# Side-chain swaps in a minibinder for FP828_01790

The target is the bacterial UPF0102 protein FP828_01790.

Target sequence: MVSEKRISGNLAEDKACSFLEEQGFKIICRNFAVRLGEIDIIAADGEELCFIEVKSSKGGFLPPELKVNKIKQRKIIKTASIYMGKEGKSFNSFRFDVIAFDRGEIRYYRDAFTADI

Starting minibinder: SEMERRLRTQARLLRERPSEAVFKEAFEVWGEAVDYVEEDPEVRRLVDEVTQLFKEVQALYHRAQ

The two are predicted to dock like this:
């Protein structure tokens, strides 16, 4: 229950959650963390489980596609594997998405990466 | 390699005898395997195969519950 305490540091995540809810997603968990990594948002898109990384550019000049390097992708995938081993029984499938904020504009990348990278 | 063998075992179990324990172990092996995908093309292929099996088998297994 740390979402309320991180308002100033997590404005992008708050906006991402609102965006997802407007699209019909159910937010399951925010800031799911284990020793080897963390996932910003876990959400349901119907019967599909979505592991979502939220990125924002401080200068507004970083292209969104730069944005989840292979090391970070592996950490997210490994963290998701732990979550799914414990909690994933209710979902038919899963995917990894990215929400990027670029100069205030939200961009949503479905299936931004897969485990085979 | 050892990781190849582990992944092949999980793929077989997911196809033949899916269960809560098999899914748990398969996710664990799959998560460990991502560290090897750049250096071992066969691990990369097997990781992709297991990923597809999760998506196909998980849906069928949960409907049967």
């Amino acid at each position: 229950m740390v979402s309320e305490k991180r308002i100033s540091g997590n404005l992008a995540e708050d906006k991402a959650c609102s965006f997802l809810e407007e699209q019909g997603f159910k937010i399951i968990c925010r800031n799911f963390a284990v020793r080897l990594g963390e996932i910003d948002i876990i959400a349901a898109d119907g019967e599909e489980l979505c592991f979502i990384e939220v990125k924002s550019s401080k200068g507004g000049f970083l292209p969104p596609e730069l944005k989840v390097n292979k090391i970070k992708q592996r950490k997210i995938i490994k963290t998701a594997s732990i979550y799914m081993g414990k909690e994933g029984k209710s979902f038919n499938s899963f995917r990894f998405d990215v929400i990027a904020f670029d100069r205030g504009e939200i961009r949503y990348y479905r299936d931004a990466f897969t485990a085979d990278i | 390699s050892e990781m190849e063998r582990r992944l092949r075992t999980q793929a077989r179990l997911l196809r033949e005898r899916p269960s809560e324990a098999v899914f748990k172990e398969a996710f664990e092996v799959w998560g460990e395997a991502v560290d090897y995908v750049e250096e071992d093309p066969e691990v990369r292929r097997l990781v992709d195969e297991v990923t597809q099996l999760f998506k196909e088998v998980q849906a069928l297994y949960h409907r049967a519950q």

Every structure and binding outcome here is a computed prediction, with no experiment behind it.

## Around the target's Lys89, Met84 and Asp116

The binder's His62, on helix 3, rests against target Lys89 and hydrogen-bonds to its backbone. Which way, if any, does His62 to Val move predicted binding? Sharply downward, so the starting design remains the incumbent, the best so far. The variant cannot be placed reliably on the target, perhaps because valine lacks histidine's reach and polarity.

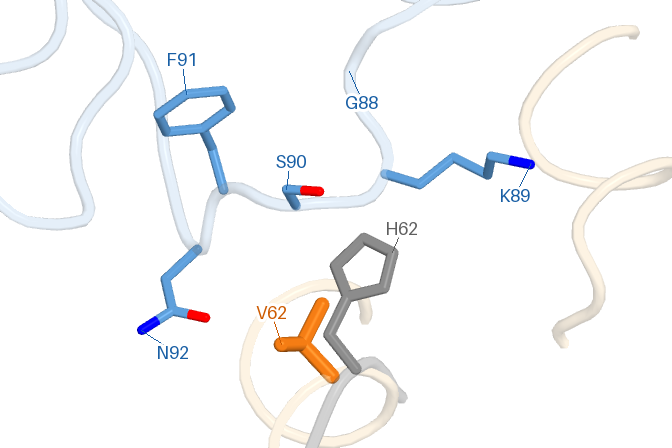
His62 to Val overlaid on the earlier pose, with the old side chain gray, the new one orange and target residues Gly88 to Asn92 blue. The close-ups each come from a single predicted structure, whose polar contacts are dashed; the discussion ignores those that don't recur across predictions.

Binder Glu20 grazes target Lys89, and binder Thr51 grazes target Phe94 and Ala115. How would you characterise Glu20 to Tyr with Thr51 to Val? Predicted binding is badly impaired. No dependable pose emerges, and neither swap can be blamed alone.

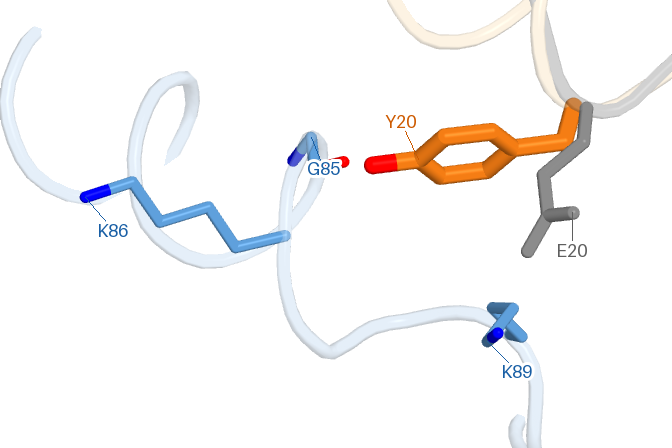
Glu20 to Tyr overlaid on the earlier pose, near target Gly85, Lys86 and Lys89.

Binder Phe27, on helix 2, touches target Met84, Gly85 and Phe94, while binder Asp48, on helix 3, meets target Asp116. True or false: Phe27 to Leu with Asp48 to Arg strengthens predicted binding? True, greatly, and both enter the incumbent. Leu27 lies against target Ser81 and Met84, and Arg48 forms a salt bridge with Asp116. Turning repulsion into attraction plausibly helps, though this round cannot divide the credit.

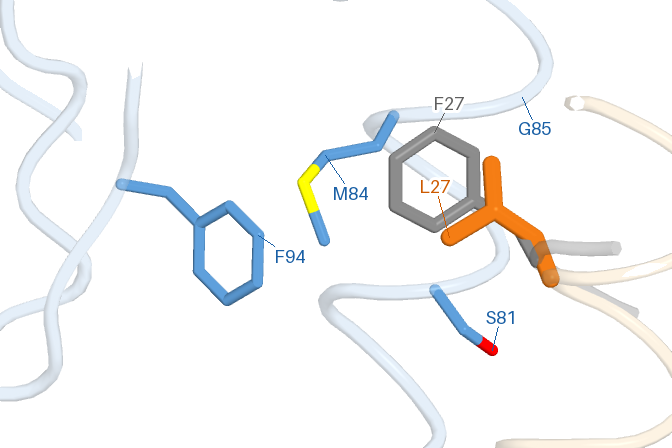
Phe27 to Leu beside target Ser81, Met84, Gly85 and Phe94.

## Helix 2 against the target helix

With binder Leu27 now on target Ser81 and Met84, where does Leu27 to Asn send predicted binding? Upward, giving a new incumbent. Asn27 keeps both neighbours and adds target Gly85, while binder Phe23 gains target Met84 and Gly88. A compact polar residue may let this stretch settle more snugly.

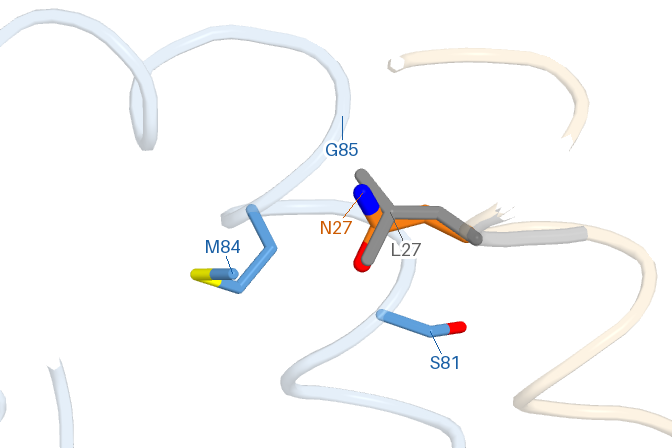
Leu27 to Asn beside target Ser81, Met84 and Gly85.

Binder Phe23 covers target Met84, Gly88 and Lys89. What is the outcome of Phe23 to His? Severely impaired binding is predicted, with no trustworthy pose. The smaller, more polar ring probably makes a poorer partner for methionine and the flat surface at glycine.

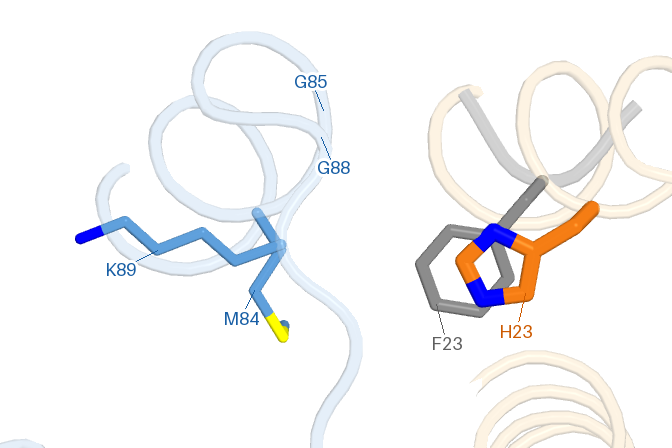
Phe23 to His near target Met84, Gly88 and Lys89.

Binder Gly31 only brushes target Lys78 and Ser81. Is it true that Gly31 to Ala strengthens binding? No, it is predicted to become far weaker. Ala31 makes hardly any contact either, while binder Phe23 loses target Met84, Gly88 and Lys89. Even a methyl group may shift the helix, though the local contacts do not show why.

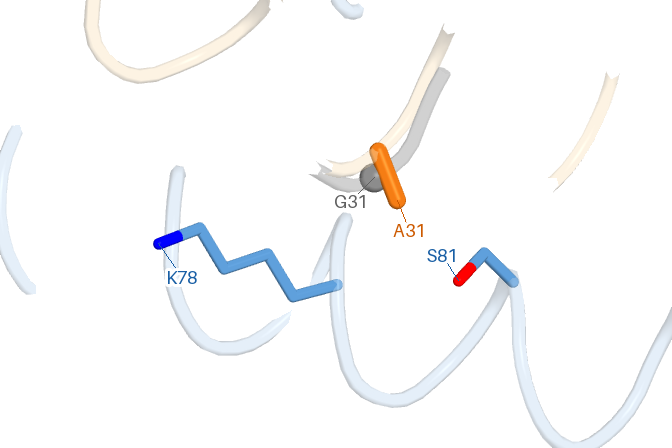
Gly31 to Ala opposite target Lys78 and Ser81.

## Where helices 2 and 3 share the surface

Binder Glu20 and Tyr61 both lean on target Lys89. In which direction do Glu20 to Leu and Tyr61 to Phe take predicted binding? Steeply downward. Neither new residue keeps a lasting contact. Removing a carboxylate and a hydroxyl may leave the lysine less welcome, but their effects cannot be separated.

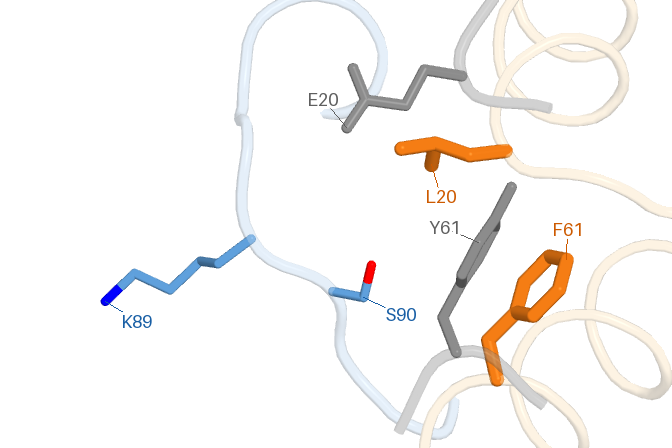
Glu20 to Leu and Tyr61 to Phe near target Lys89 and Ser90.

Binder Asn27 touches target Ser81, Met84 and Gly85; binder His62 now touches target Asn92 and hydrogen-bonds to target Glu47. How would you describe Asn27 to Leu with His62 to Arg? Predicted binding is impaired. Arg62 makes a salt bridge with Glu47 and a hydrogen bond to Asn92, but binder Phe23 loses target Met84 and Gly88. Leucine already trails asparagine at 27, so arginine need not be at fault.

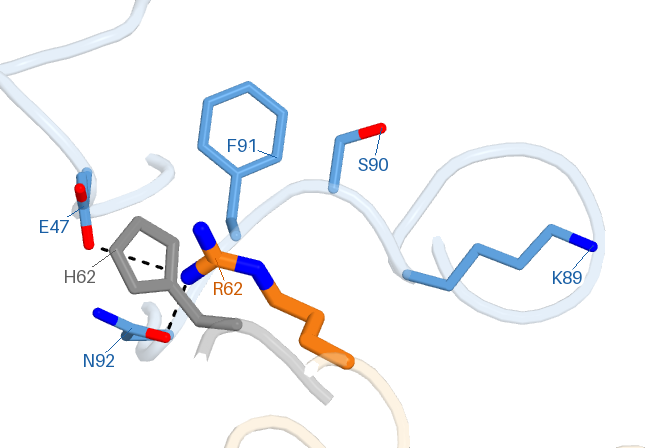
His62 to Arg among target Glu47, Lys89, Ser90 and Asn92.

Binder Glu20 meets target Lys89, and binder Val47 sits on target Ala115 and Asp116. True or false: Glu20 to Gly with Val47 to Asn improves binding? False; modelled binding is much weaker, and the pose is uncertain. Glycine may loosen helix 2, or asparagine may spoil a nonpolar contact.

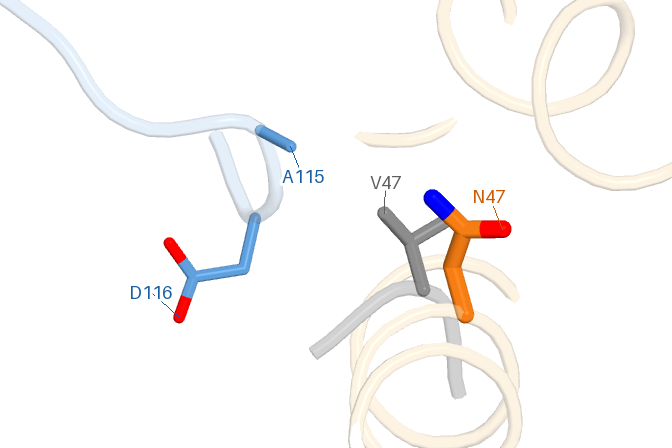
Val47 to Asn beside target Ala115 and Asp116.

Binder Phe23 and Asn27 still share target Met84, within the stretch from Ser81 to Lys89. Which way does predicted binding go with Phe23 to Glu and Asn27 to His? Far downward. His27 keeps asparagine's partners, but Glu23 finds no stable contact. That suggests the lost phenyl ring matters, without clearing histidine.

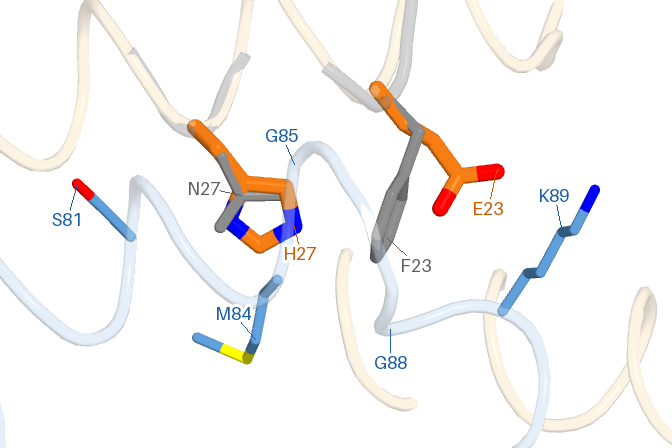
Asn27 to His and Phe23 to Glu along target Ser81, Met84, Gly88 and Lys89.

On helix 3, binder Phe54 contacts target Met84 and Phe94, and binder Tyr61 contacts target Lys89. How would you characterise Phe54 to Leu with Tyr61 to Leu? Predicted binding improves, and the incumbent takes both. Leu54 merely skims Phe94, Leu61 keeps Lys89, and binder His62 gains target Ser90 and Phe91. Smaller side chains may let the helix end reseat, though neither swap is tested alone.

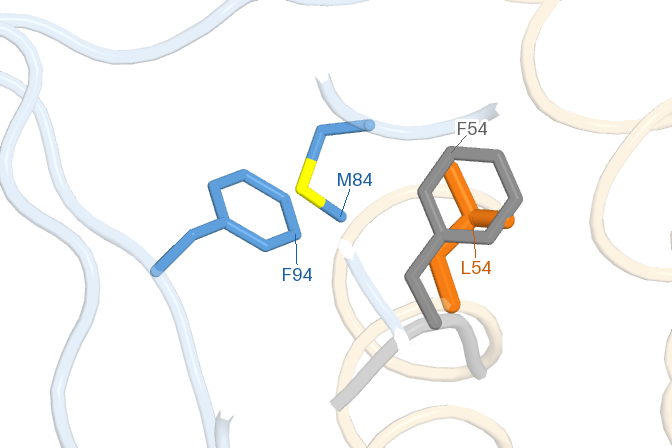
Phe54 to Leu near target Met84 and Phe94.

Binder Asn27 now touches only target Met84. Is it true that Asn27 to Arg tightens binding? No, the prediction is far weaker. Arg27 adds hydrogen bonding to target Ser81, but binder Glu20 and Phe23 lose their packing. The long side chain may push that end of helix 2 away.

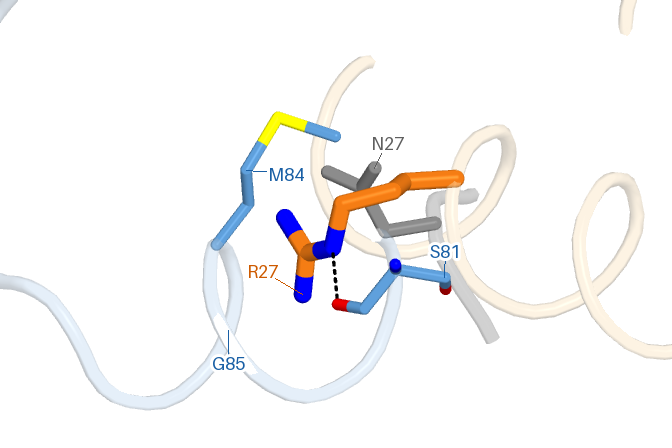
Asn27 to Arg beside target Ser81, Met84 and Gly85.

## The nonpolar centre and its polar rim

Binder Asp35 forms a salt bridge with target Lys78; binder His62 lies along target Ser90 to Asn92, hydrogen-bonding to Ser90's backbone. Where do Asp35 to Gln and His62 to Asp move predicted binding? Sharply downward, leaving no convincing pose. The lost charge pair, the loss of histidine's loop contacts, or both could be responsible.

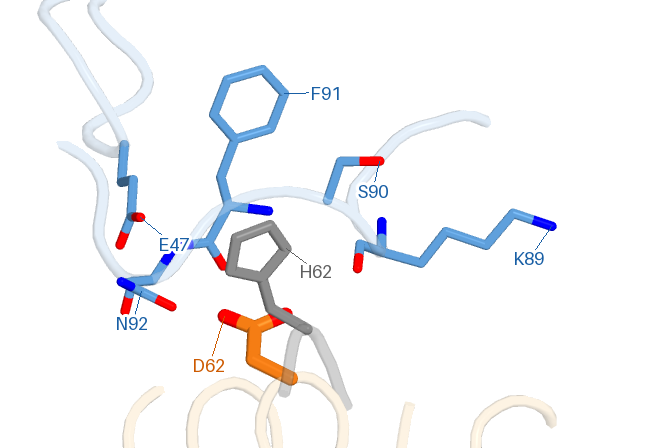
His62 to Asp near target Glu47, Ser90, Phe91 and Asn92.

Binder Trp30 nestles among target Ile77, Ser81, Phe94, Phe96 and Ala115, while binder Arg44 hydrogen-bonds to the target backbone at Asp116 and Ile117. What comes of Trp30 to Val with Arg44 to Met? Predicted binding is heavily impaired. Val30 holds no contact, and Met44 scarcely reaches arginine's partners. Valine is probably too small for this patch, and methionine's side chain cannot donate hydrogen bonds; either could hurt.

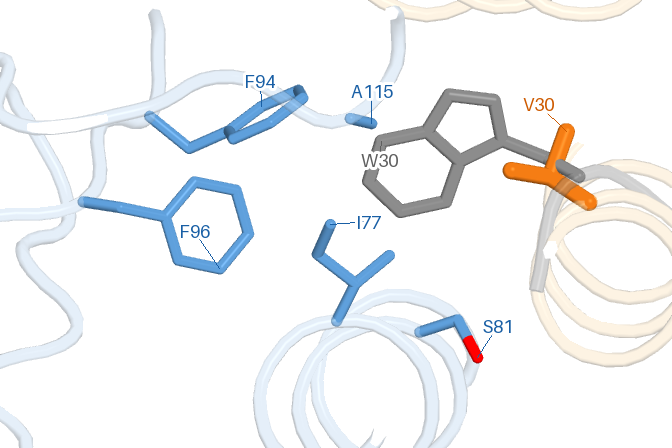
Trp30 to Val among target Ile77, Ser81, Phe94, Phe96 and Ala115.

Binder Glu38 makes a salt bridge with target Arg74. True or false: Glu38 to Gln strengthens binding? False; predicted binding is essentially unchanged, and the incumbent keeps glutamate. Gln38 hydrogen-bonds to Arg74, which apparently serves about as well.

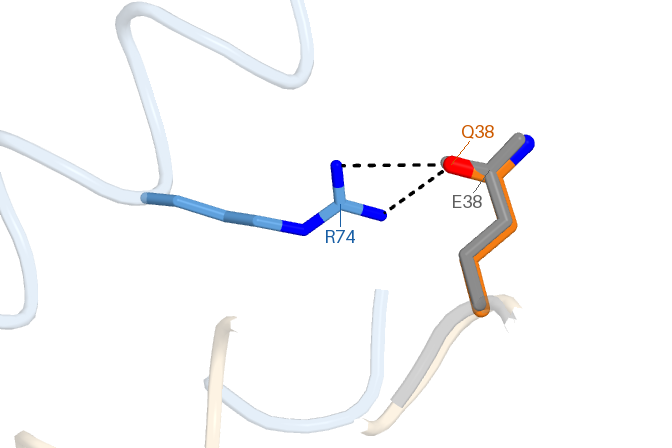
Glu38 to Gln beside target Arg74.

Binder Gly31 skims target Lys78 and Ser81; binder Gln58 hydrogen-bonds to target Gly88's backbone and touches target Phe91, Asn92 and Ser93. Which way do Gly31 to Val and Gln58 to Ile move predicted binding? Far downward. Val31 presses on Lys78 and Ser81, Ile58 keeps only packing with Gly88, and binder Trp30 loses target Phe96. Crowding at 31 would fit the alanine round, though losing glutamine's contacts may also count.

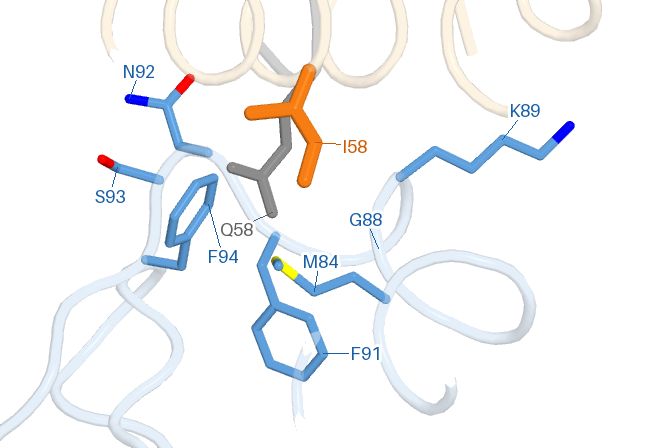
Gln58 to Ile near target Gly88, Phe91, Asn92 and Ser93.

## The whole interface

The best design carries Phe27 to Asn, Asp48 to Arg, Phe54 to Leu and Tyr61 to Leu. It is predicted to bind far better than the start, with a confidently modelled interface.

Its sequence: SEMERRLRTQARLLRERPSEAVFKEANEVWGEAVDYVEEDPEVRRLVREVTQLLKEVQALLHRAQ

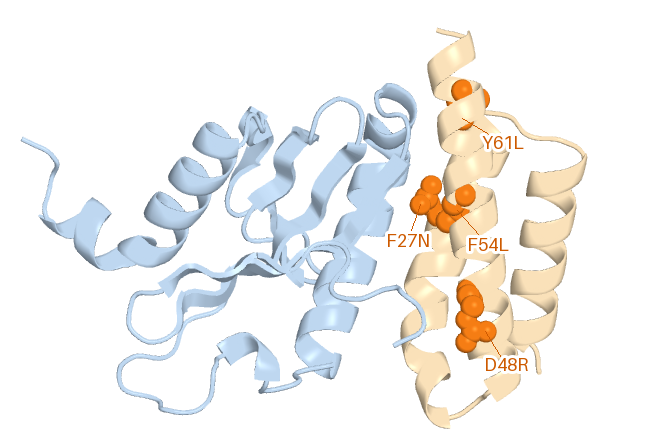
The final complex, with the target pale blue, the binder pale orange and side chains that differ from the start as orange spheres.

So what does this target want? On binder helix 2, the predictions favor large aromatics: Trp30 on the target's nonpolar patch around Ile77, Phe94 and Phe96, and Phe23 over target Met84 and Gly88. Alongside these they favor compact Asn27 and Gly31, which has no side chain to accommodate.

Around the rim, they favor complementary charges and hydrogen bonds: binder Arg44 and Arg48 at target Asp116, binder Asp35 at target Lys78, and binder Gln58 and His62 along target Gly88 to Ser93. Apart from His62, these preferences rest on paired swaps, as do those for Trp30 and the leucines at 54 and 61. Binder position 38 accepts glutamate or glutamine.

The predictions disfavor polar replacements at 23, arginine at 27, added bulk at 31 and valine at 62. A new hydrogen bond or salt bridge seems a poor trade when Phe23 loses its packing.